The target is FliS, a flagellar export chaperone from Chromobacterium.

Target sequence: MEYAAVDNYTRAHVDMRLVGASPVELVLLLTDGLLEELCRVKSHILHQRLAEKEKSVDKCLRILHGLSASLDLERQDSLAHEMDKLYMHCAWKLNDASARLVVEPLDEVIKLTSDIREGWQNAFDENR

Starting nanobody, numbered sequentially along the chain: EVQLVESGGGLVQAGGSLRLSCVASGITSNLFWMAWYRQPPGNERDWVATILGSTTLYADSVKGRFTVSRDNAKNTLYLQMNSLEPEDTATYYCWDAIRQIWGQGTLVTVSS

Modelled complex:
């Protein structure tokens, strides 16, 4: 039930790309959506659009929760555990930036999210 | 084929320092996404530190005492361990997240 809004957002943004999509391709699509929304948070903070900022932060957190919830942490799979740590760190930094209305922690999250995207892309290429 | 080889382990007194190295062979690019894990005797393997791009993360038990770094020119990942405690005794493993491969480990023993 708590995933309904994230599930709807995810389905709306990836439905036209579901044919032939692998789990890694879906994760890349969601990660790109996260990057776009993080940039919107930054813009809203800089232009003092606090209502819009809250909406964009909520979208980011829902994407992060969806990405984290898809991980199989029951296994001793180090990749899933690494991703969980990274997503939790992103959420923590995003909340910090939003609460303090500062962009420096947000710039760090944007850079980290870009690095996560690159890591997933490299993993996808390695397993082709 | 990529291989990871750890070195620098040994016996050290509490309060001492060690620097572990993990040399990657058989790769042509950077060590973009790497981690250190450790397995204390008779226990499960525990996460120690991760380096992903420019970001480093640490387990609470080692934060402030351990530093992970890399030198891509030498294809080497490092773990600087300071203020060592007997509880740090473990076999330390280097892990490549992209290729999901482990090194063979290097034993660190911290005596009182």
């Amino acid at each position: 039930m708590e995933y309904a809004a994230v599930d709807n957002y995810t389905r709306a943004h990836v439905d036209m790309r579901l044919v032939g999509a692998s789990p890694v391709e879906l994760v890349l699509l969601l990660t790109d959506g996260l990057l776009e929304e993080l940039c919107r948070v930054k813009s809203h903070i800089l232009h003092q659009r606090l209502a819009e900022k809250e909406k964009s932060v909520d979208k980011c957190l829902r994407i992060l929760h969806g990405l984290s919830a898809s991980l199989d942490l029951e296994r001793q799979d180090s990749l899933a555990h690494e991703m969980d740590k990274l997503y939790m760190h992103c959420a923590w930094k995003l909340n910090d930036a939003s609460a303090r209305l500062v962009v420096e922690p947000l710039d760090e999250v944007i850079k980290l999210t870009s690095d996560i995207r690159e890591g997933w892309q490299n993993a996808f290429d390695e397993n082709r | 084929e990529v291989q990871l080889v750890e070195s620098g382990g040994g016996l050290v007194q509490a309060g001492g320092s060690l620097r572990l190295s993990c040399v990657a062979s058989g790769i042509t690019s950077n060590l973009f996404w790497m981690a250190w894990y450790r397995q204390p005797p008779g226990n499960e393997r525990d996460w120690v530190a991760t380096i992903l791009g420019s970001t480093t993360l640490y387990a609470d038990s080692v934060k402030g005492r351990f530093t992970v770094s890399r030198d891509n020119a030498k294809n080497t990942l490092y773990l600087q361990m300071n203020s060592l405690e007997p509880e740090d005794t473990a076999t330390y493993y280097c892990w490549d997240a992209i290729r999901q491969i482990w090194g063979q480990g290097t034993l660190v023993t911290v005596s009182s």

All structures and binding changes here are computed predictions, not laboratory measurements.

## Design 1: positions 35 and 53

With the nanobody edits Ala35 to Phe and Gly53 to Val, which way does binding move? Downward: it is predicted to deteriorate relative to the starting sequence, our template.

Both original residues only graze FliS. Phe35 now rests against the target's Glu82 and Val53 against its Asp115 and Glu118, but the binder's Phe32, Trp33 and Trp47 give up some of their original contacts. Added bulk may unsettle them, though neither edit can be singled out.

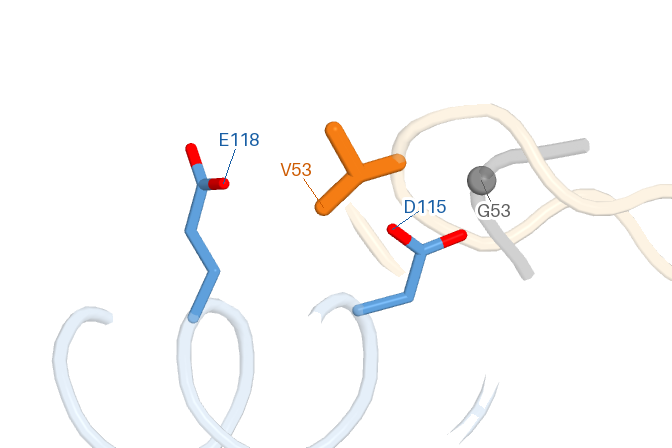
Gly53 to Val near FliS Asp115 and Glu118, with the old residue gray, the new orange and the target's blue. Each close-up shows one of several predicted models, with close polar atoms joined by dashes; only those that persist from model to model count as bonds in the text.

## Design 2: position 98

If the template acquires Ile98 to Met, where does binding go? Downward, according to the prediction.

In CDR3, Ile98 lies against FliS Asn122, Ala123 and Glu126. Met98 only brushes Ala123, and the binder's Arg99 also leaves Glu126. Flexible methionine probably settles less well on this helix.

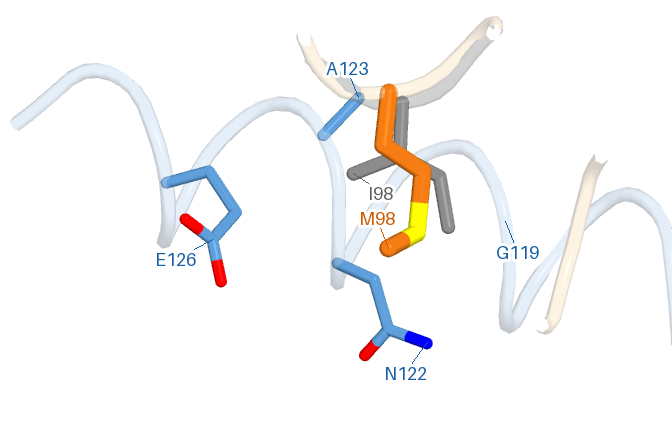
Ile98 to Met near FliS Asn122, Ala123 and Glu126.

## Design 3: positions 33 and 54

Do Trp33 to Gln and Ser54 to Glu make a better binder? No, the prediction is for a far worse one.

Trp33 in CDR1 covers the target's Leu79, Met83, Leu86 and Gly119, while Ser54 hardly reaches its Lys111 and Asp115. The variant cannot be placed reliably. Losing a large ring from a hydrophobic patch is a plausible cause, though this pair cannot establish it.

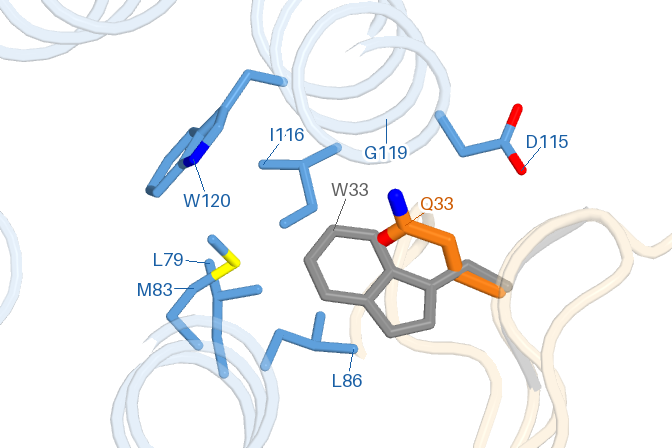
Trp33 to Gln, overlaid on the template's pose, near FliS Leu79, Met83 and Leu86.

## Design 4: position 55

What is the expected outcome of Thr55 to Ser? Probably improved binding, and this design becomes the template.

Thr55 in CDR2 leans on the target's Leu112. Ser55 instead hydrogen-bonds to FliS Asp115 through both side chain and backbone, and the binder's Leu57 gains contact with FliS Leu86. Dropping the methyl group may help this loop approach the carboxylate.

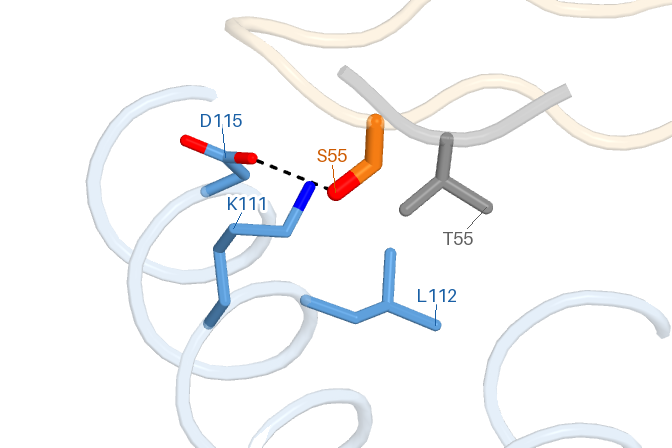
Thr55 to Ser near FliS Lys111, Leu112 and Asp115.

## Design 5: positions 52 and 57

Does binding survive Leu52 to Val and Leu57 to Ile intact? Yes, and it is predicted to improve, so both edits join the template.

The shorter Val52 keeps the target's Asp115 but loses its Ile116. Ile57 meets FliS Leu86 and His89, as leucine does. The binder's Ser55 gains FliS Leu112, but other contacts disappear, leaving no clear explanation for the gain.

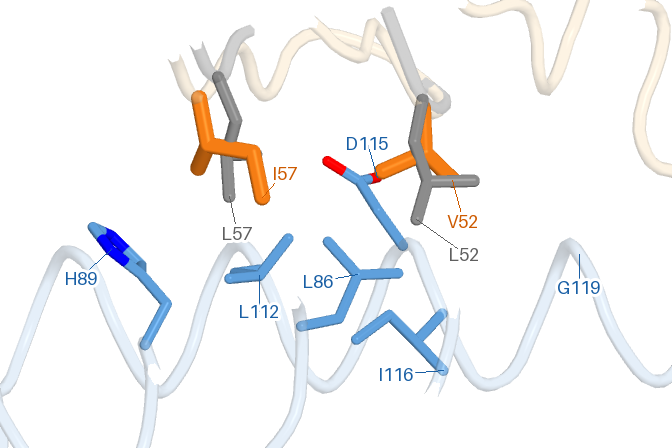
Leu52 to Val and Leu57 to Ile near FliS Leu86, His89, Asp115 and Ile116.

## Design 6: positions 53 and 54

Can Gly53 to Val with Ser54 to Ala be regarded as beneficial? No, the pair is predicted to be highly detrimental.

Val53 presses on FliS Asp115 and Glu118, while Ala54 lacks the hydroxyl that bonds to FliS Lys111. The binder's Ile98 also loses the target's Asn122 and Glu126. Both designs containing Val53 fare poorly, hinting that this loop prefers glycine, but neither isolates it.

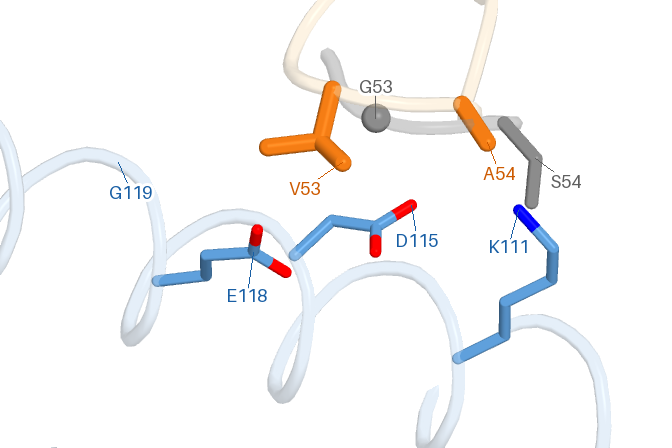
Gly53 to Val and Ser54 to Ala near FliS Lys111, Asp115 and Glu118.

## Design 7: position 54

For Ser54 to Glu, what is the direction of any change in binding? Essentially no change is predicted, and the template keeps serine.

Glu54 replaces a hydrogen bond to FliS Lys111 with a salt bridge and retains the backbone bond to FliS Asp115, apparently an even trade. This tolerance points to Trp33 to Gln as the problem in design 3, albeit on a different template.

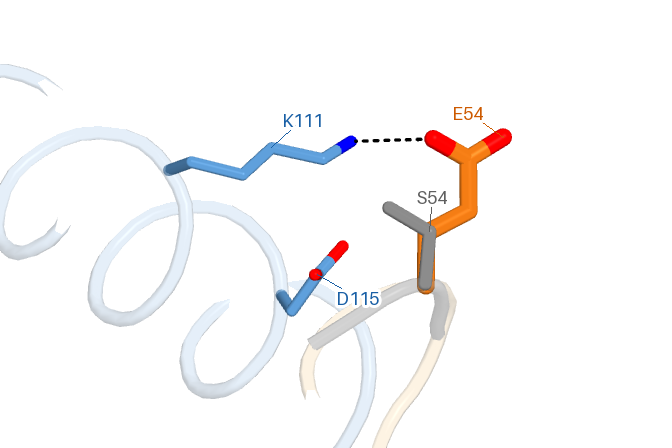
Ser54 to Glu near FliS Lys111 and Asp115.

## Design 8: positions 97 and 98

Suppose the template acquires Ala97 to Phe and Ile98 to Tyr: which way does binding move? Upward, in the prediction, and both edits are carried forward.

Ala97 scarcely reaches the target's Leu79, whereas Phe97 sits against Leu79 and Trp120. Tyr98 gives up FliS Glu126 but hydrogen-bonds to its Asn122 and the backbone of its Gly119. The binder's Trp33 also gains contacts, including a hydrogen bond to FliS Glu82. The two rings seem to fill out the interface, though their contributions cannot be separated here.

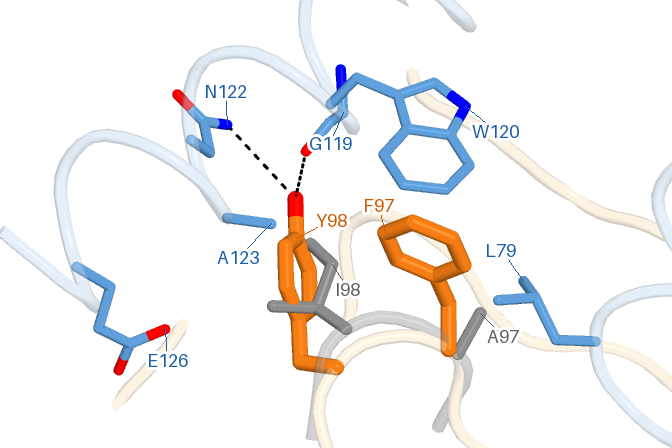
Ala97 to Phe and Ile98 to Tyr near FliS Leu79, Gly119, Trp120 and Asn122.

## Design 9: positions 55 and 57

Do Ser55 to His and Ile57 to Val improve this binder? No, it is predicted to be much worse.

In the template, Ser55 hydrogen-bonds to FliS Lys111 and Asp115, and Ile57 touches FliS His89 and Leu112. The variant has no dependable binding position. Histidine may crowd a tight polar site, valine may fall short, or both.

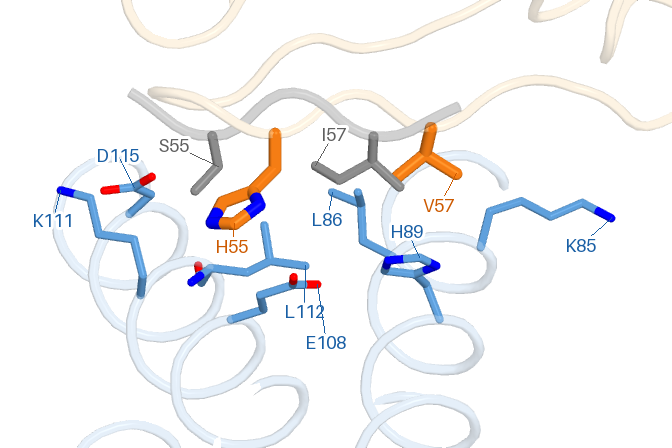
Ser55 to His and Ile57 to Val near FliS His89, Lys111, Leu112 and Asp115.

## Design 10: position 98

What should we expect from Tyr98 to Glu? Diminished binding is the predicted outcome.

Glu98 still contacts FliS Gly119, Asn122 and Ala123 and bonds to Asn122, but the bond to the Gly119 backbone is gone. The binder's Ser55 and Trp95 also lose hydrogen bonds. A carboxylate cannot donate a hydrogen bond as tyrosine does, which may explain part of the decline.

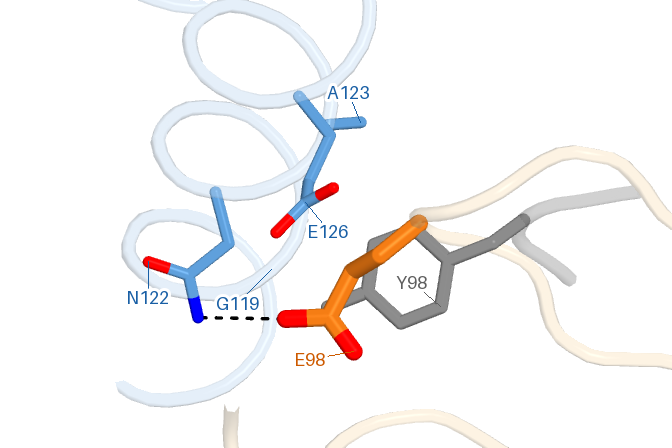
Tyr98 to Glu near FliS Gly119, Asn122 and Ala123.

## Design 11: positions 52 and 98

Does binding withstand Val52 to Leu and Tyr98 to Ile? No, it is predicted to weaken sharply.

Both restored residues recover old contacts, Leu52 with FliS Ile116 and Ile98 with FliS Glu126. However, tyrosine's hydrogen bonds vanish and the binder's Trp33 loses Ile116. Leucine may compete with Trp33 for space, but either edit could drive the loss.

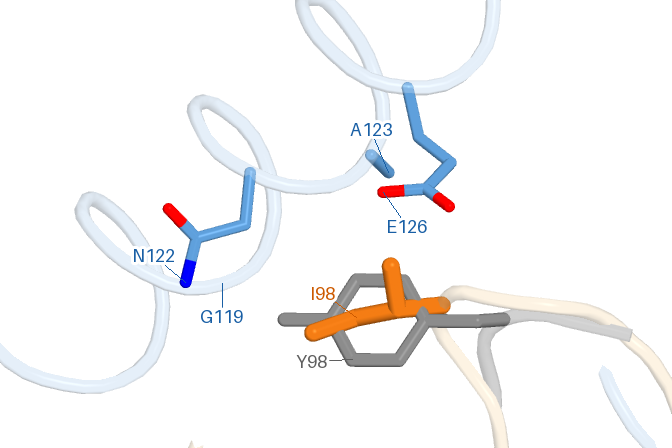
Tyr98 to Ile near FliS Gly119, Asn122 and Glu126.

## Design 12: position 55

Is Ser55 to Thr beneficial for engaging FliS? No, it is predicted to be inconsequential, and serine stays.

Thr55 loses the bond to the target's Lys111 but keeps contact with Leu112 and, unlike in the starting design, hydrogen-bonds to Asp115. Reaching Asp115 may therefore matter more than which small hydroxyl residue does it.

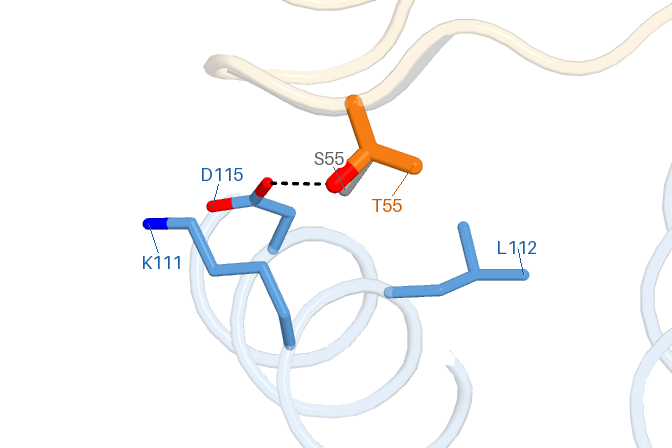
Ser55 to Thr near FliS Lys111, Leu112 and Asp115.

## Design 13: positions 33 and 98

With Trp33 to Thr and Tyr98 to Ile, which direction does binding take? Steeply downward, by prediction.

The template's Trp33 bonds to FliS Glu82 and nestles among its Met83, Leu86, Ile116, Gly119 and Trp120. Threonine is probably too small to span that patch, and isoleucine cannot supply Tyr98's hydrogen bonds. No trustworthy complex emerges, and the two effects remain entangled.

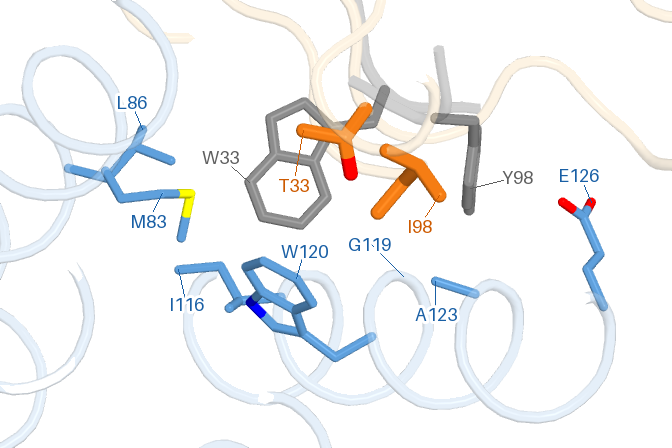
Trp33 to Thr and Tyr98 to Ile near FliS Met83, Leu86, Gly119 and Trp120.

## Design 14: positions 32 and 100

If the template takes on Phe32 to Leu and Gln100 to Glu, how does binding shift? It is expected to fall a long way.

Phe32 lies over FliS Glu118 and Gly119, and Gln100 against FliS Leu79. The variant's placement is uncertain. Removing a flat ring from the helix surface or putting a charge beside leucine could each be costly.

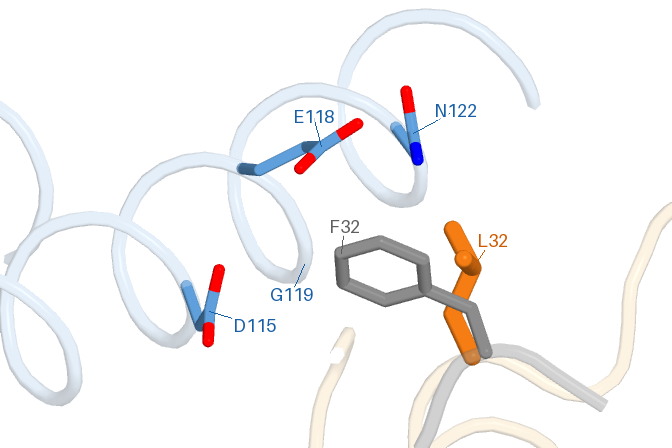
Phe32 to Leu near FliS Glu118 and Gly119.

## Design 15: positions 52 and 55

Do Val52 to Phe and Ser55 to Gly yield a better binder? No, a far poorer one is predicted.

Val52 and Ser55 both meet the target's Asp115. Phenylalanine may be too bulky there, while glycine removes the hydroxyl that bonds to FliS Lys111 and Asp115. Without a reliable pose, both explanations are tentative.

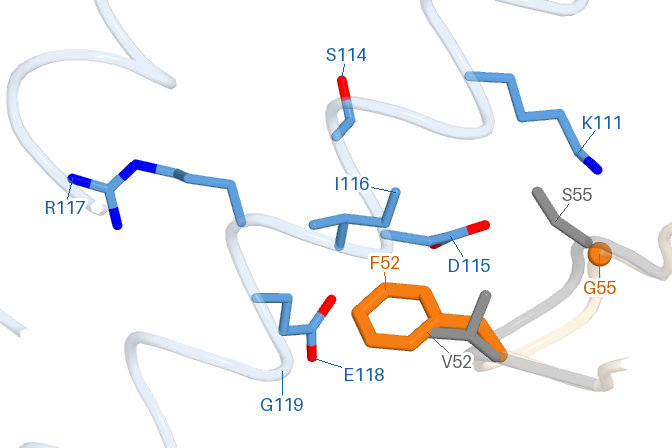
Val52 to Phe and Ser55 to Gly, overlaid on the template's pose, near FliS Lys111 and Asp115.

## Design 16: positions 32 and 35

What is the expected result of Phe32 to Gly and Ala35 to His? Greatly diminished binding is predicted.

Glycine strips away the ring covering FliS Glu118 and Gly119, and histidine adds bulk where Ala35 just skims FliS Glu82. The variant finds no convincing placement. Either edit may be responsible, since neither position is tested alone.

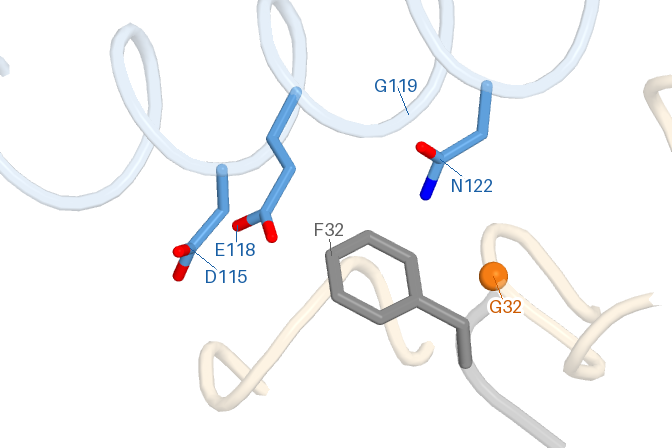
Phe32 to Gly near FliS Glu118 and Gly119.

## Design 17: position 95

Does binding come through Trp95 to Val intact? No, modelled binding weakens severely.

Trp95 in CDR3 hydrogen-bonds to the target's Ser78 and lies across its Ser78, Leu79 and Glu82. Val95 makes no lasting contact, and the binder's Trp33 loses its bond to Glu82. The large indole appears both to cover this helix and to support neighboring contacts.

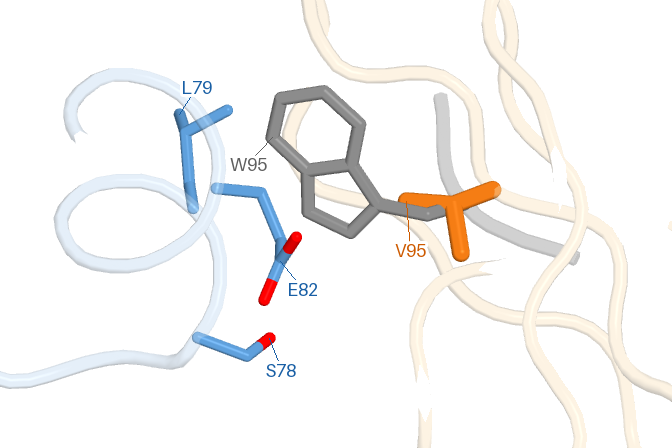
Trp95 to Val near FliS Ser78, Leu79 and Glu82.

## Design 18: position 98

Can Tyr98 to Phe be counted as beneficial? No, it is predicted to be detrimental.

Without the hydroxyl, the bonds to FliS Gly119 and Asn122 disappear. Phe98 picks up the target's Trp120 and its N-terminal Tyr3, Ala4 and Ala5, but these apparently do not compensate. This single edit suggests that the hydroxyl itself matters.

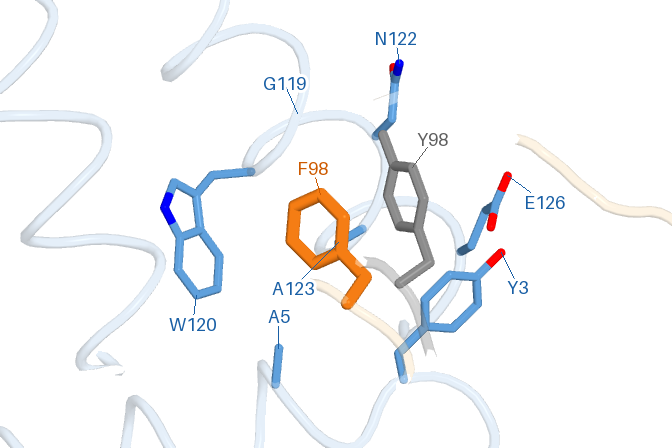
Tyr98 to Phe near FliS Tyr3, Ala5, Gly119 and Asn122.

## Design 19: position 95

For Trp95 to Asn, which way does binding change, if at all? Downward: predicted binding deteriorates.

Asn95 loses FliS Ser78 and Leu79 and only grazes its Glu82. The binder's Tyr37 gains a hydrogen bond to the Ser78 backbone, which may be why the loss is milder than with valine.

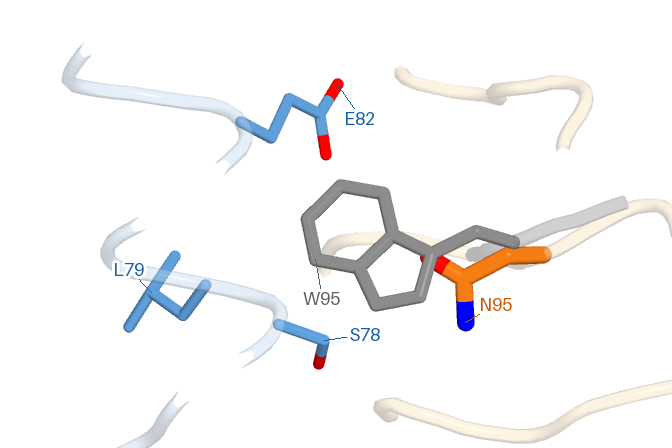
Trp95 to Asn near FliS Ser78, Leu79 and Glu82.

## What FliS wants from a binder

Design 8 is the best overall, carrying Leu52 to Val, Thr55 to Ser, Leu57 to Ile, Ala97 to Phe and Ile98 to Tyr. Its interface is modelled confidently, and its predicted binding is far better than the starting nanobody's.

Final sequence: EVQLVESGGGLVQAGGSLRLSCVASGITSNLFWMAWYRQPPGNERDWVATIVGSSTIYADSVKGRFTVSRDNAKNTLYLQMNSLEPEDTATYYCWDFYRQIWGQGTLVTVSS

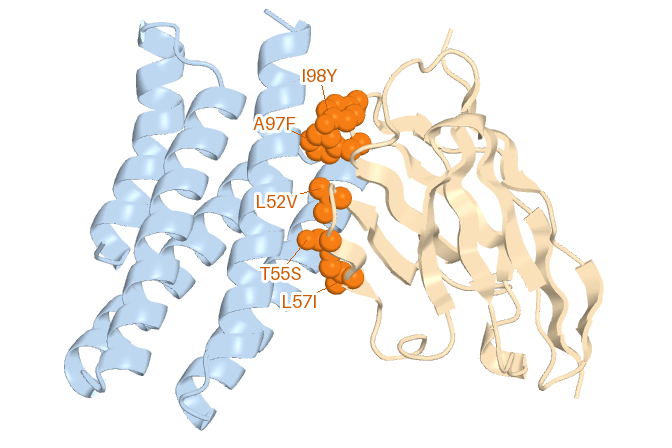
The final complex, with FliS pale blue, the binder pale orange and side chains that differ from the start as orange spheres.

The predictions favor large aromatic side chains against the FliS helices. The binder's Trp33 covers the hydrophobic patch around the target's Met83, Leu86 and Trp120, while Trp95 and Phe97 meet the target's Leu79. At position 98, they favor tyrosine, which bonds to FliS Gly119 and Asn122. Single edits support Trp95 and Tyr98, whereas the case for Phe32, Trp33 and Phe97 rests on paired edits. The binder's Tyr37 and Thr50 bond to FliS Glu82 but remain untested.

In CDR2, the predictions favor Val52 together with Ile57, and polar side chains facing FliS Lys111 and Asp115: serine or glutamate at 54, and serine or, in the final template, threonine at 55.

They disfavor shrinking the aromatic anchors or removing Tyr98's hydroxyl and, less certainly because the edits are paired, adding bulk at binder positions 35, 52, 53 or 55.